Tuning a nanobody against the RNA-binding protein YhbY

The starting design was a nanobody of 116 residues, modelled against the ribosome assembly RNA-binding protein YhbY from Syntrophobacteraceae. All structures and changes in binding described here were predicted by computation, and none was confirmed by measurement. Residues are numbered sequentially along each chain, not by an antibody scheme.

Target sequence: MREARNGRSKGPWWQEGVDLSTLAWEPRPSGELTGKQRGYLKSLAHTLDPVVHIGQEGVTAAVVSEIRKQLLHHELIKVKWLGLSGEDGPKKAQARDLARTVGAHFVQLVGHMVVLYRAPDAGALEEGRAPKIPLPSAS

Starting nanobody: EVQLVESGGGLVQAGGSLRLSCAASGSISSANGVGWYRQAPGKQRVVVASILGNGSIYYSNSVKGRFTISRDNAKNTVYLQMNSLKPEDTAVYYCWLYYSRGNSYWGQGTQVTVSS

Predicted complex (target, then binder):
């Protein structure tokens, strides 16, 4: 069983026996975003409002669950993480760890704003559902 | 609920031009993304042109230099001027809006057919 990483804090989800590795959204998105795809997402995200705030208690199970819910609904989201601290390199590493934890691509870190993206799962796409944000082609 | 209605599609000879219009019931000036996607039979819907939240305009490589996206905020309408049309441009063209809370809306599509 994988533990939650990065931003682990004391909270009720540890006490409720919730293991983040057992949430329905375990597999990481396949492949990496190309530079073109990442640039498209950055430009689109520029004026997005944050939909999740990570407060003083850090990355709790409740925060992870909310981020996953928002990713399923919106595909591309902005998370405001005021507690994100340190030099730019360690801050980016923490933001990437958050993305991994919630099963999303890391798109960008600007100040305290983390931009995350997750496409619909392959099964949903095979059912003929269009993504909310079809990305530029990888090739 | 935002509704989008595309128009301006049709049959055209290769080398010809068409102008697509998309009338929106929701404000396009407040959208974080507006654009045009297309879908050929049996293929995935792919981006053609978009005006993005930071003001930049994206064109796919296959249409760059031939297509021009624009919008008229007063008429709440998005346009796609398509010049030098090729048979590979044949597809259903969809208008797309994306808002600040991540809501995405699509039109019903308009068929563009380019004959050789």
């Amino acid at each position: 069983m994988r533990e939650a990483r990065n931003g682990r804090s004391k909270g009720p989800w540890w006490q409720e026996g919730v293991d983040l590795s057992t949430l329905a959204w375990e597999p990481r998105p396949s492949g990496e975003l190309t530079g073109k795809q990442r640039g498209y997402l950055k430009s689109l995200a520029h004026t997005l409002d944050p939909v999740v705030h990570i407060g003083q208690e850090g990355v709790t199970a409740a925060v992870v669950s909310e981020i996953r819910k928002q990713l399923l609904h919106h595909e591309l989201i902005k998370v405001k993480w005021l507690g994100l601290s340190g030099e730019d390199g360690p801050k980016k590493a923490q933001a990437r760890d958050l993305a991994r934890t919630v099963g999303a691509h890391f798109v960008q870190l600007v100040g305290h704003m983390v931009v995350l993206y997750r496409a619909p799962d392959a099964g949903a796409l095979e059912e003929g559902r269009a993504p909310k944000i079809p990305l530029p082609s990888a090739s | 609920e935002v509704q989008l209605v595309e128009s301006g599609g049709g049959l055209v000879q290769a080398g010809g031009s068409l102008r697509l219009s998309c009338a929106a019931s929701g404000s396009i000036s407040s959208a974080n993304g507006v654009g045009w996607y297309r879908q050929a039979p049996g293929k995935q819907r792919v981006v053609v042109a978009s005006i993005l939240g930071n003001g930049s305009i994206y064109y796919s490589n296959s249409v760059k230099g031939r297509f021009t996206i624009s919008r008229d905020n007063a008429k709440n309408t998005v346009y796609l001027q398509m010049n030098s049309l090729k048979p590979e441009d044949t597809a259903v063209y969809y208008c797309w809006l994306y808002y600040s809370r991540g809501n995405s809306y699509w039109g019903q599509g308009t068929q563009v057919t380019v004959s050789s």

The nanobody lay across a target helix bearing Tyr40, Ser43 and Leu44. Its CDR2 and the framework residues Tyr37 and Val47 gathered around the target's Tyr40, while CDR1 met the following loop at Thr47 and Leu48. CDR3 reached the target's Leu44, His74 and Leu76 and, together with the framework, held the target loop from Lys132 to Pro136. This design was the initial baseline, the best design so far, on which each mutant was built and against which it was judged.

The first mutant carried S100W in CDR3, where the serine only grazed the target's Thr47, Leu48 and Asp49. With this substitution, the binder was predicted to track the baseline closely, and it was not kept. The tryptophan lay against the target's Leu48, Val51 and His74 and hydrogen-bonded to His74 and the Leu76 backbone. However, the binder's Tyr98 lost its own bond to that backbone, so the new contacts may have been partly an exchange.

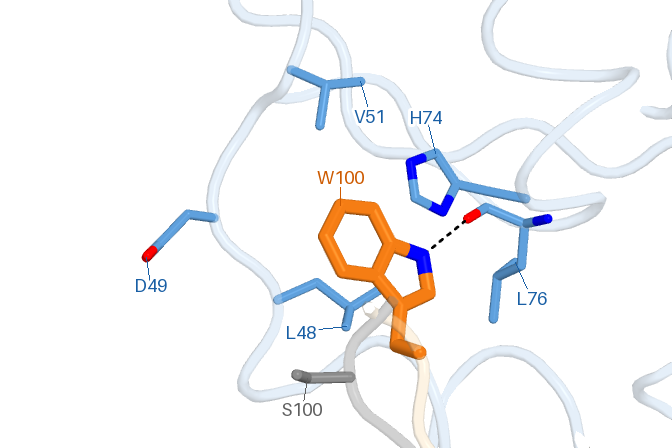
S100W near target Leu48, Val51, His74 and Leu76, with the old binder laid onto the new pose, the old side chain gray, the new one orange and target residues blue. These views use one predicted model apiece and draw its polar contacts as dashes; only those that persist from model to model count as bonds in the text.

The next mutant combined Y58H, Y98K and G102R. Tyr58 had rested on the target's Lys36, Tyr40 and Pro136. Tyr98 had touched the target's Leu44 and Ile133 and bonded to the backbone of His74 and Leu76, and Gly102 had brushed His74 and Lys132. The predicted result was a large loss of binding, and the baseline stood. No reliable pose emerged. A charged lysine beside leucine and isoleucine was a plausible cause, though the substitutions could not be separated.

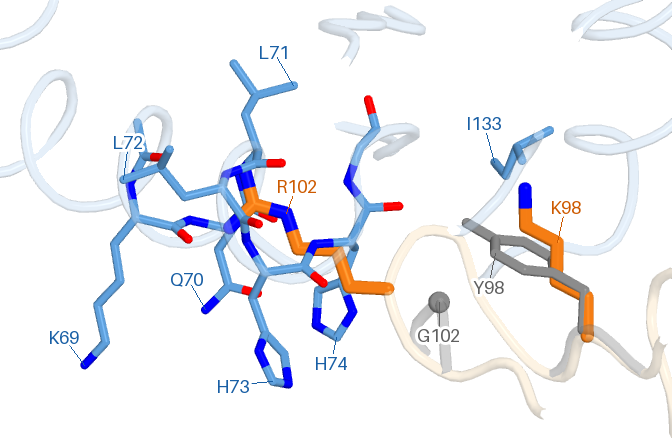
Y98K and G102R, laid onto the baseline pose near target His73, His74, Glu75 and Ile133.

N32S shortened a CDR1 residue that had touched the target's Leu48 and hydrogen-bonded to Thr47, including its backbone. In silico, affinity rose, and this mutant became the baseline. The serine still bonded to the target's Thr47. Meanwhile the binder's Tyr98 reached Leu48 and its Ser100 formed hydrogen bonds with Asp49, although its Ser104 lost a bond to the Lys132 backbone. The smaller side chain probably let CDR3 settle closer to the target loop around Asp49.

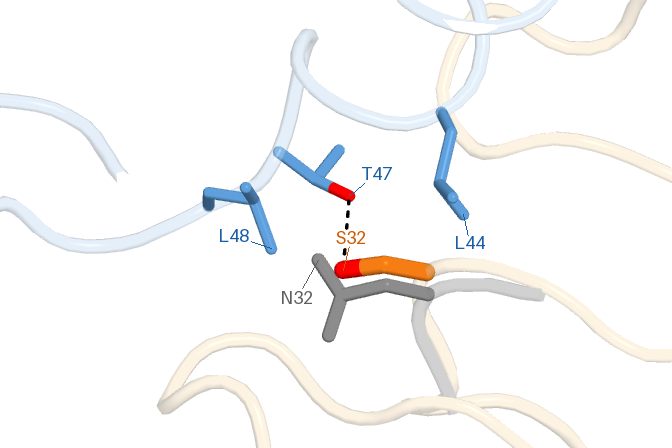
N32S beside target Leu44, Thr47 and Leu48.

Y98K, S100H and S104W were then made together in CDR3. Tyr98 lay among the target's Leu44, Leu48 and Ile133, Ser100 bonded to Asp49, and Ser104 was in marginal contact with Lys132. For this binder, the combination was predicted to hinder binding severely, and it was discarded. The complex could not be modelled with confidence. Lysine at position 98 was again suspect, since burying a charge is costly, but either added ring might also have interfered.

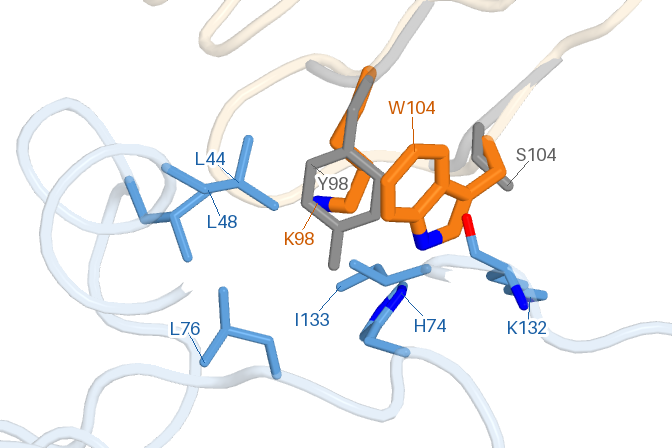
Y98K and S104W, laid onto the baseline pose near target Leu44, Leu48, Lys132 and Ile133.

Another mutant paired S32W with S100V, replacing the serines that hydrogen-bonded to the target's Thr47 and Asp49, respectively. The computed direction of binding was sharply downward, and the baseline was retained. The tryptophan leaned on the target's Leu48 without bonding to Thr47, and the valine found no lasting contact. The binder's Ser56 and Gly102 also lost bonds to the target's Ser43 and His74, while its Ser104 regained the Lys132 backbone. Nonpolar bulk apparently made a poor replacement for the polar links to this loop.

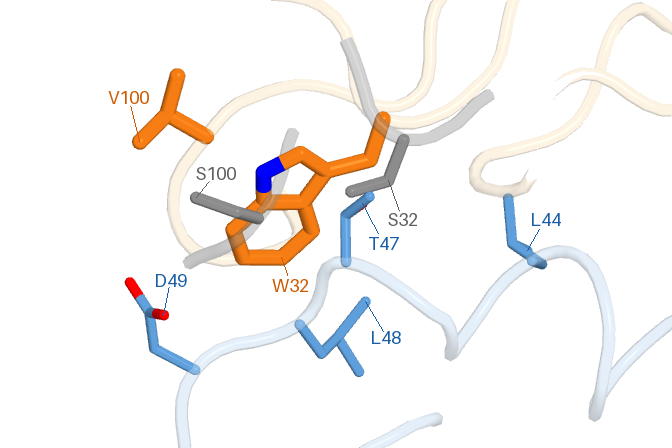
S32W and S100V beside target Leu44, Thr47, Leu48 and Asp49.

G53R, Y98R and R101I came next. Gly53 in CDR2 shared a backbone hydrogen bond with the target's Ser43, Tyr98 covered the nonpolar patch at Leu44, and Arg101 formed a salt bridge with Asp49 and a backbone bond to His74. This mutant was predicted to fall far short of the baseline and was dropped. It had no dependable pose. Crowding at the helix, a charge on the nonpolar patch and removal of the salt bridge were all possible explanations.

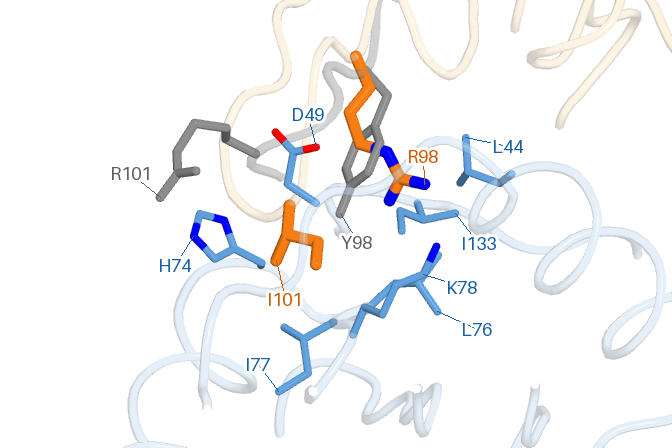
Y98R and R101I, laid onto the baseline pose near target Leu44, Asp49, His74 and Ile133.

N103Q lengthened a CDR3 side chain that only skimmed the target's His74. The prediction was essentially no change in binding, so the asparagine stayed. The glutamine made no persistent contact, as might be expected at the edge of an interface. Elsewhere, the binder's Ser104 gained a bond to the target's Lys132 backbone and its Tyr98 lost one to the Leu76 backbone.

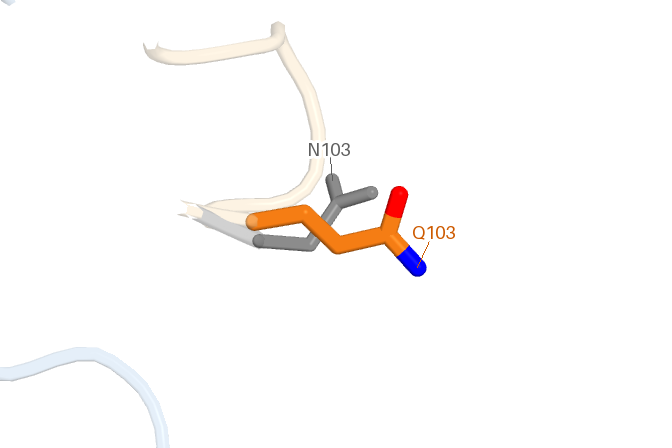
N103Q, with no target residue close enough to be drawn.

A further mutant contained G53V, Y99M and R101K. Gly53 bonded to the target's Ser43 backbone, Tyr99 hardly touched Leu48, and Arg101 engaged Asp49 and His74. Computed affinity fell steeply, and the set was rejected. The valine pressed on the target's Ser43 and His46, but the backbone bond disappeared, as did the hold of the binder's Asn54 on Ser43. The lysine kept the charge but not the salt bridge, and the methionine remained peripheral. A branched side chain at position 53 may have pushed the CDR2 turn off the helix, with the lost bridge adding to the cost.

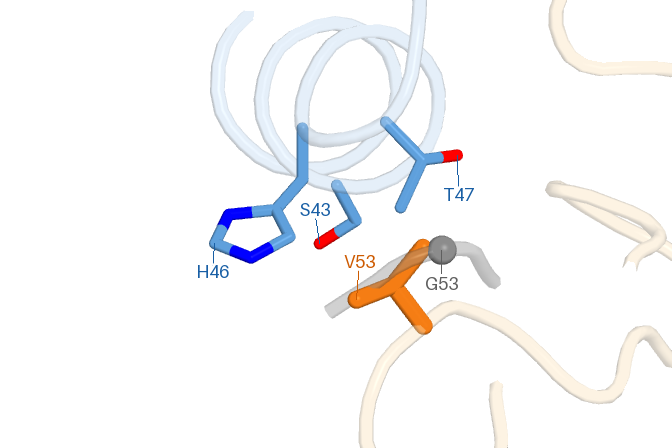
G53V beside target Ser43, His46 and Thr47.

Y98L was next combined with S100R. Tyr98 had joined nonpolar contacts at the target's Leu44, Leu48 and Ile133 with backbone bonds at His74 and Leu76, while Ser100 had bonded to Asp49. The pair was predicted to help binding and became the new baseline. Leucine preserved the nonpolar contacts without the hydrogen bonds, suggesting that hydrophobic fit mattered more at this position. Arginine kept the backbone bond to the target's Asp49, added a salt bridge to it and bonded to the Thr47 backbone. The binder's Ser104 and Trp106 also gained bonds to the target backbone at Lys132 and Pro131, while its Ser56 and Arg101 lost theirs to Ser43 and His74. The charge pairing was an attractive explanation, but neither substitution was tested alone.

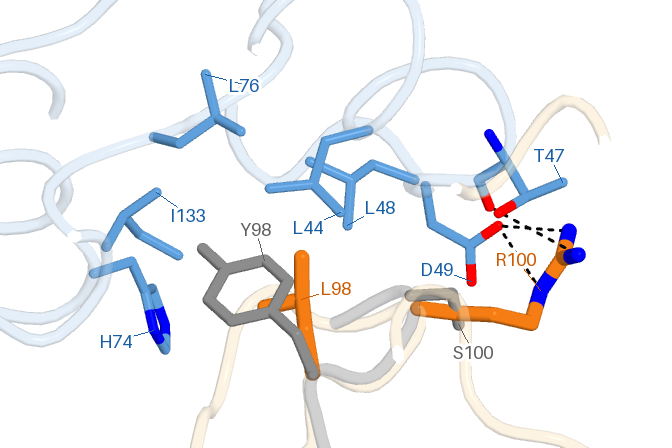
Y98L and S100R among target Leu44, Thr47, Leu48, Asp49 and Ile133.

The following mutant carried S29A, N54D and Y99S. Ser29 in CDR1 had no stable contact, Asn54 in CDR2 bonded to the target's Ser43 and rested against Ser43 and His46, and Tyr99 lay at the fringe of Leu48. Predicted binding moved upward, and all three were carried into the baseline. Each new residue behaved much like the old one, so their own contacts did not explain the gain. Elsewhere, the binder's Ser32 reached the target's Leu48, and its Ser56 and Asn103 bonded to Ser43 and His74. Its Leu98 drew away from Leu48 and its Trp106 from Pro131. A subtle resettling of the loops may have been responsible.

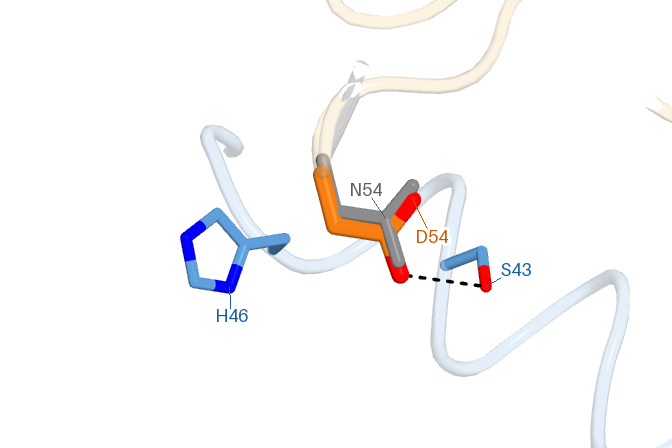
N54D beside target Ser43 and His46.

S50G removed a CDR2 side chain that touched and hydrogen-bonded to the target's Tyr40. The mutant was expected to bind about as well as the baseline and was not adopted. Glycine made no regular contact with the target. The serine was apparently dispensable, perhaps because the binder's Tyr37, Val47, Leu52 and Tyr58 still surrounded that ring.

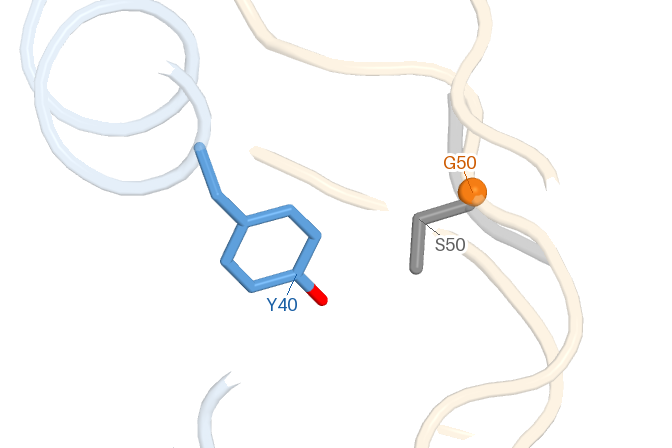
S50G beside target Tyr40.

S32E and G102N were then introduced together. Ser32 bonded to the target's Thr47 and touched Leu48, while Gly102 bonded through its backbone to His74. The prediction was a large loss of binding, leaving the baseline in place. Yet both new residues made additional contacts, the glutamate with the target backbone at Thr47 and Leu48, and the asparagine with Leu48 and the Leu76 backbone. The binder's Trp96 lost the target's Ile133, and its Asn103 lost His74. The larger residues may have wedged CDR3 out of place, and partly burying a glutamate could have cost more than its bonds returned.

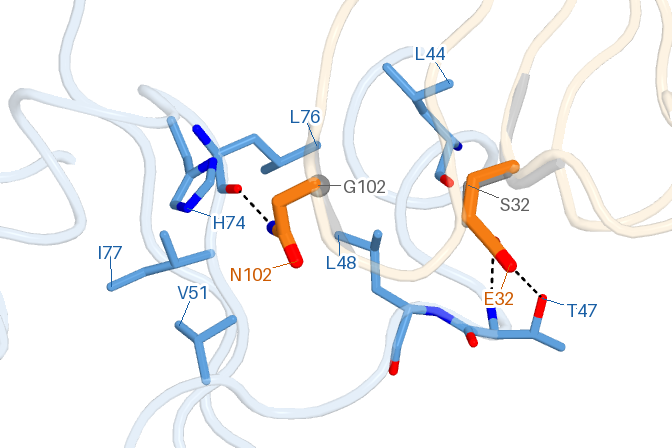
S32E and G102N near target Thr47, Leu48, His74 and Leu76.

Another mutant joined S50A with Y58K in CDR2. Ser50 bonded to the target's Tyr40, and Tyr58 lay across Lys36, Tyr40 and Pro136. In silico, affinity was about the same, and the baseline was kept. The alanine scarcely reached the target's Tyr40. The lysine maintained contact with Tyr40 and Pro136 despite bringing its charge near the target's Lys36. Its long hydrocarbon stem probably stood in for part of the ring.

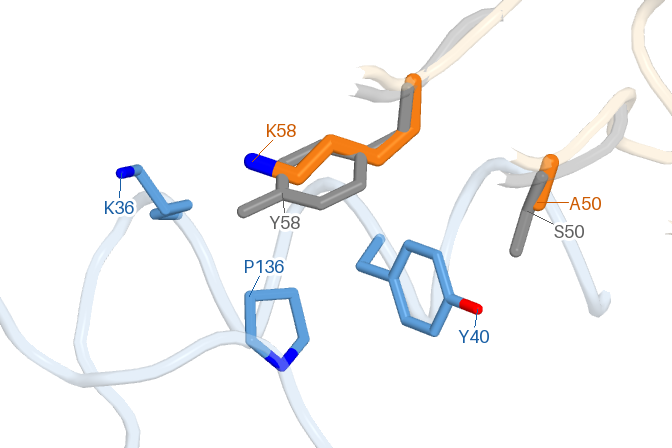
Y58K and S50A near target Lys36, Tyr40 and Pro136.

S50D, L98A and R100Y altered the binder's contacts with, respectively, the target's Tyr40, its Leu44 and Ile133, and its Asp49. Together they were predicted to impair binding greatly and were set aside. No trustworthy pose was obtained. Alanine would leave the nonpolar patch underfilled, tyrosine could not form the salt bridge, and aspartate would put a charge into the cluster around the target's Tyr40. Any of these might have contributed.

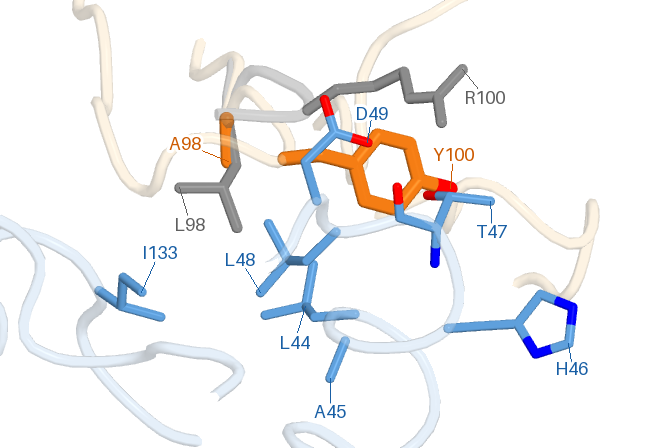
R100Y and L98A, laid onto the baseline pose near target Leu44, Leu48, Asp49 and Ile133.

N103T replaced the asparagine that now hydrogen-bonded to the target's His74. Predicted binding showed no clear movement, and the baseline was unchanged. The threonine made only glancing contact with His74, which suggested that the lost bond had contributed little.

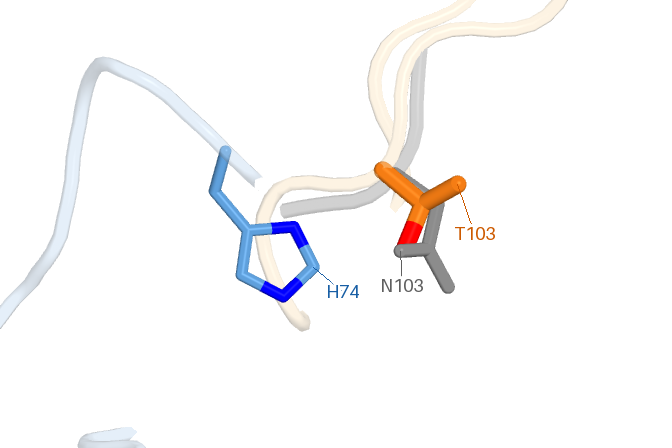
N103T beside target His74.

G53K, G102L and N103D were also combined. Gly53 bonded to the target's Ser43 backbone, and Gly102 and Asn103 both bonded to His74. This mutant was predicted to bind far more weakly than the baseline and was not kept. Its pose was too uncertain to interpret. Both glycines had approached the target through their backbones, so there may have been little room for long side chains, although an effect of the aspartate could not be excluded.

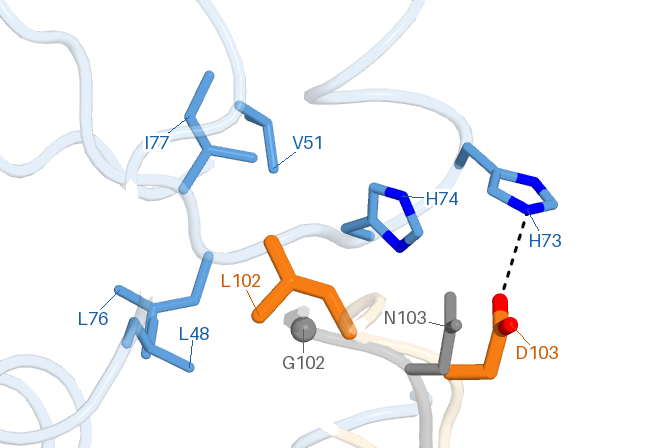
G102L and N103D near target Leu48, Val51, His74 and Leu76.

The best design overall carried S29A, N32S, N54D, Y98L, Y99S and S100R. Its interface was modelled with confidence, and its predicted binding was far better than that of the starting nanobody.

Final nanobody: EVQLVESGGGLVQAGGSLRLSCAASGSIASASGVGWYRQAPGKQRVVVASILGDGSIYYSNSVKGRFTISRDNAKNTVYLQMNSLKPEDTAVYYCWLLSRRGNSYWGQGTQVTVSS

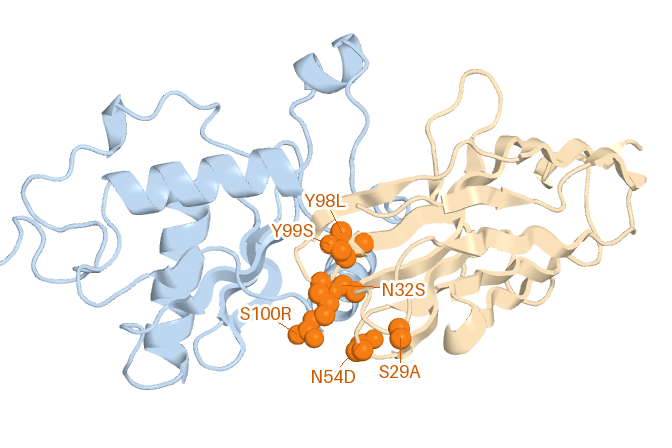
The whole final complex, with the target pale blue, the binder pale orange and the side chains that differ from the start as orange spheres.

The predictions favored a binder that covered the target's nonpolar surface while bonding to its polar edges. The binder's Tyr37, Val47, Leu52 and Tyr58 enclosed the target's Tyr40, and its Trp96 and Trp106 held the loop around Ile133 and Pro134, though of these only Tyr58 was varied. At binder position 98, the favored residue was a substantial hydrophobe, leucine or tyrosine, against the target's Leu44 and Ile133. At the edges, the models favored a small serine at binder position 32 facing Thr47, an arginine at 100 paired with Asp49, and aspartate or asparagine at 54 against Ser43. Glycines at binder positions 53 and 102 allowed backbone bonds to the target's Ser43 and His74.

Binder positions 50 and 103 tolerated the modest, uncharged replacements tried, and position 58 accepted lysine alongside S50A. The predictions argued against a charged or very small residue at 98, a large one at 32, and added side chains at 53 or 102, although these appeared only in combined mutants. Extra contacts alone did not ensure better predicted binding, and the clearest single gain came from making a side chain smaller.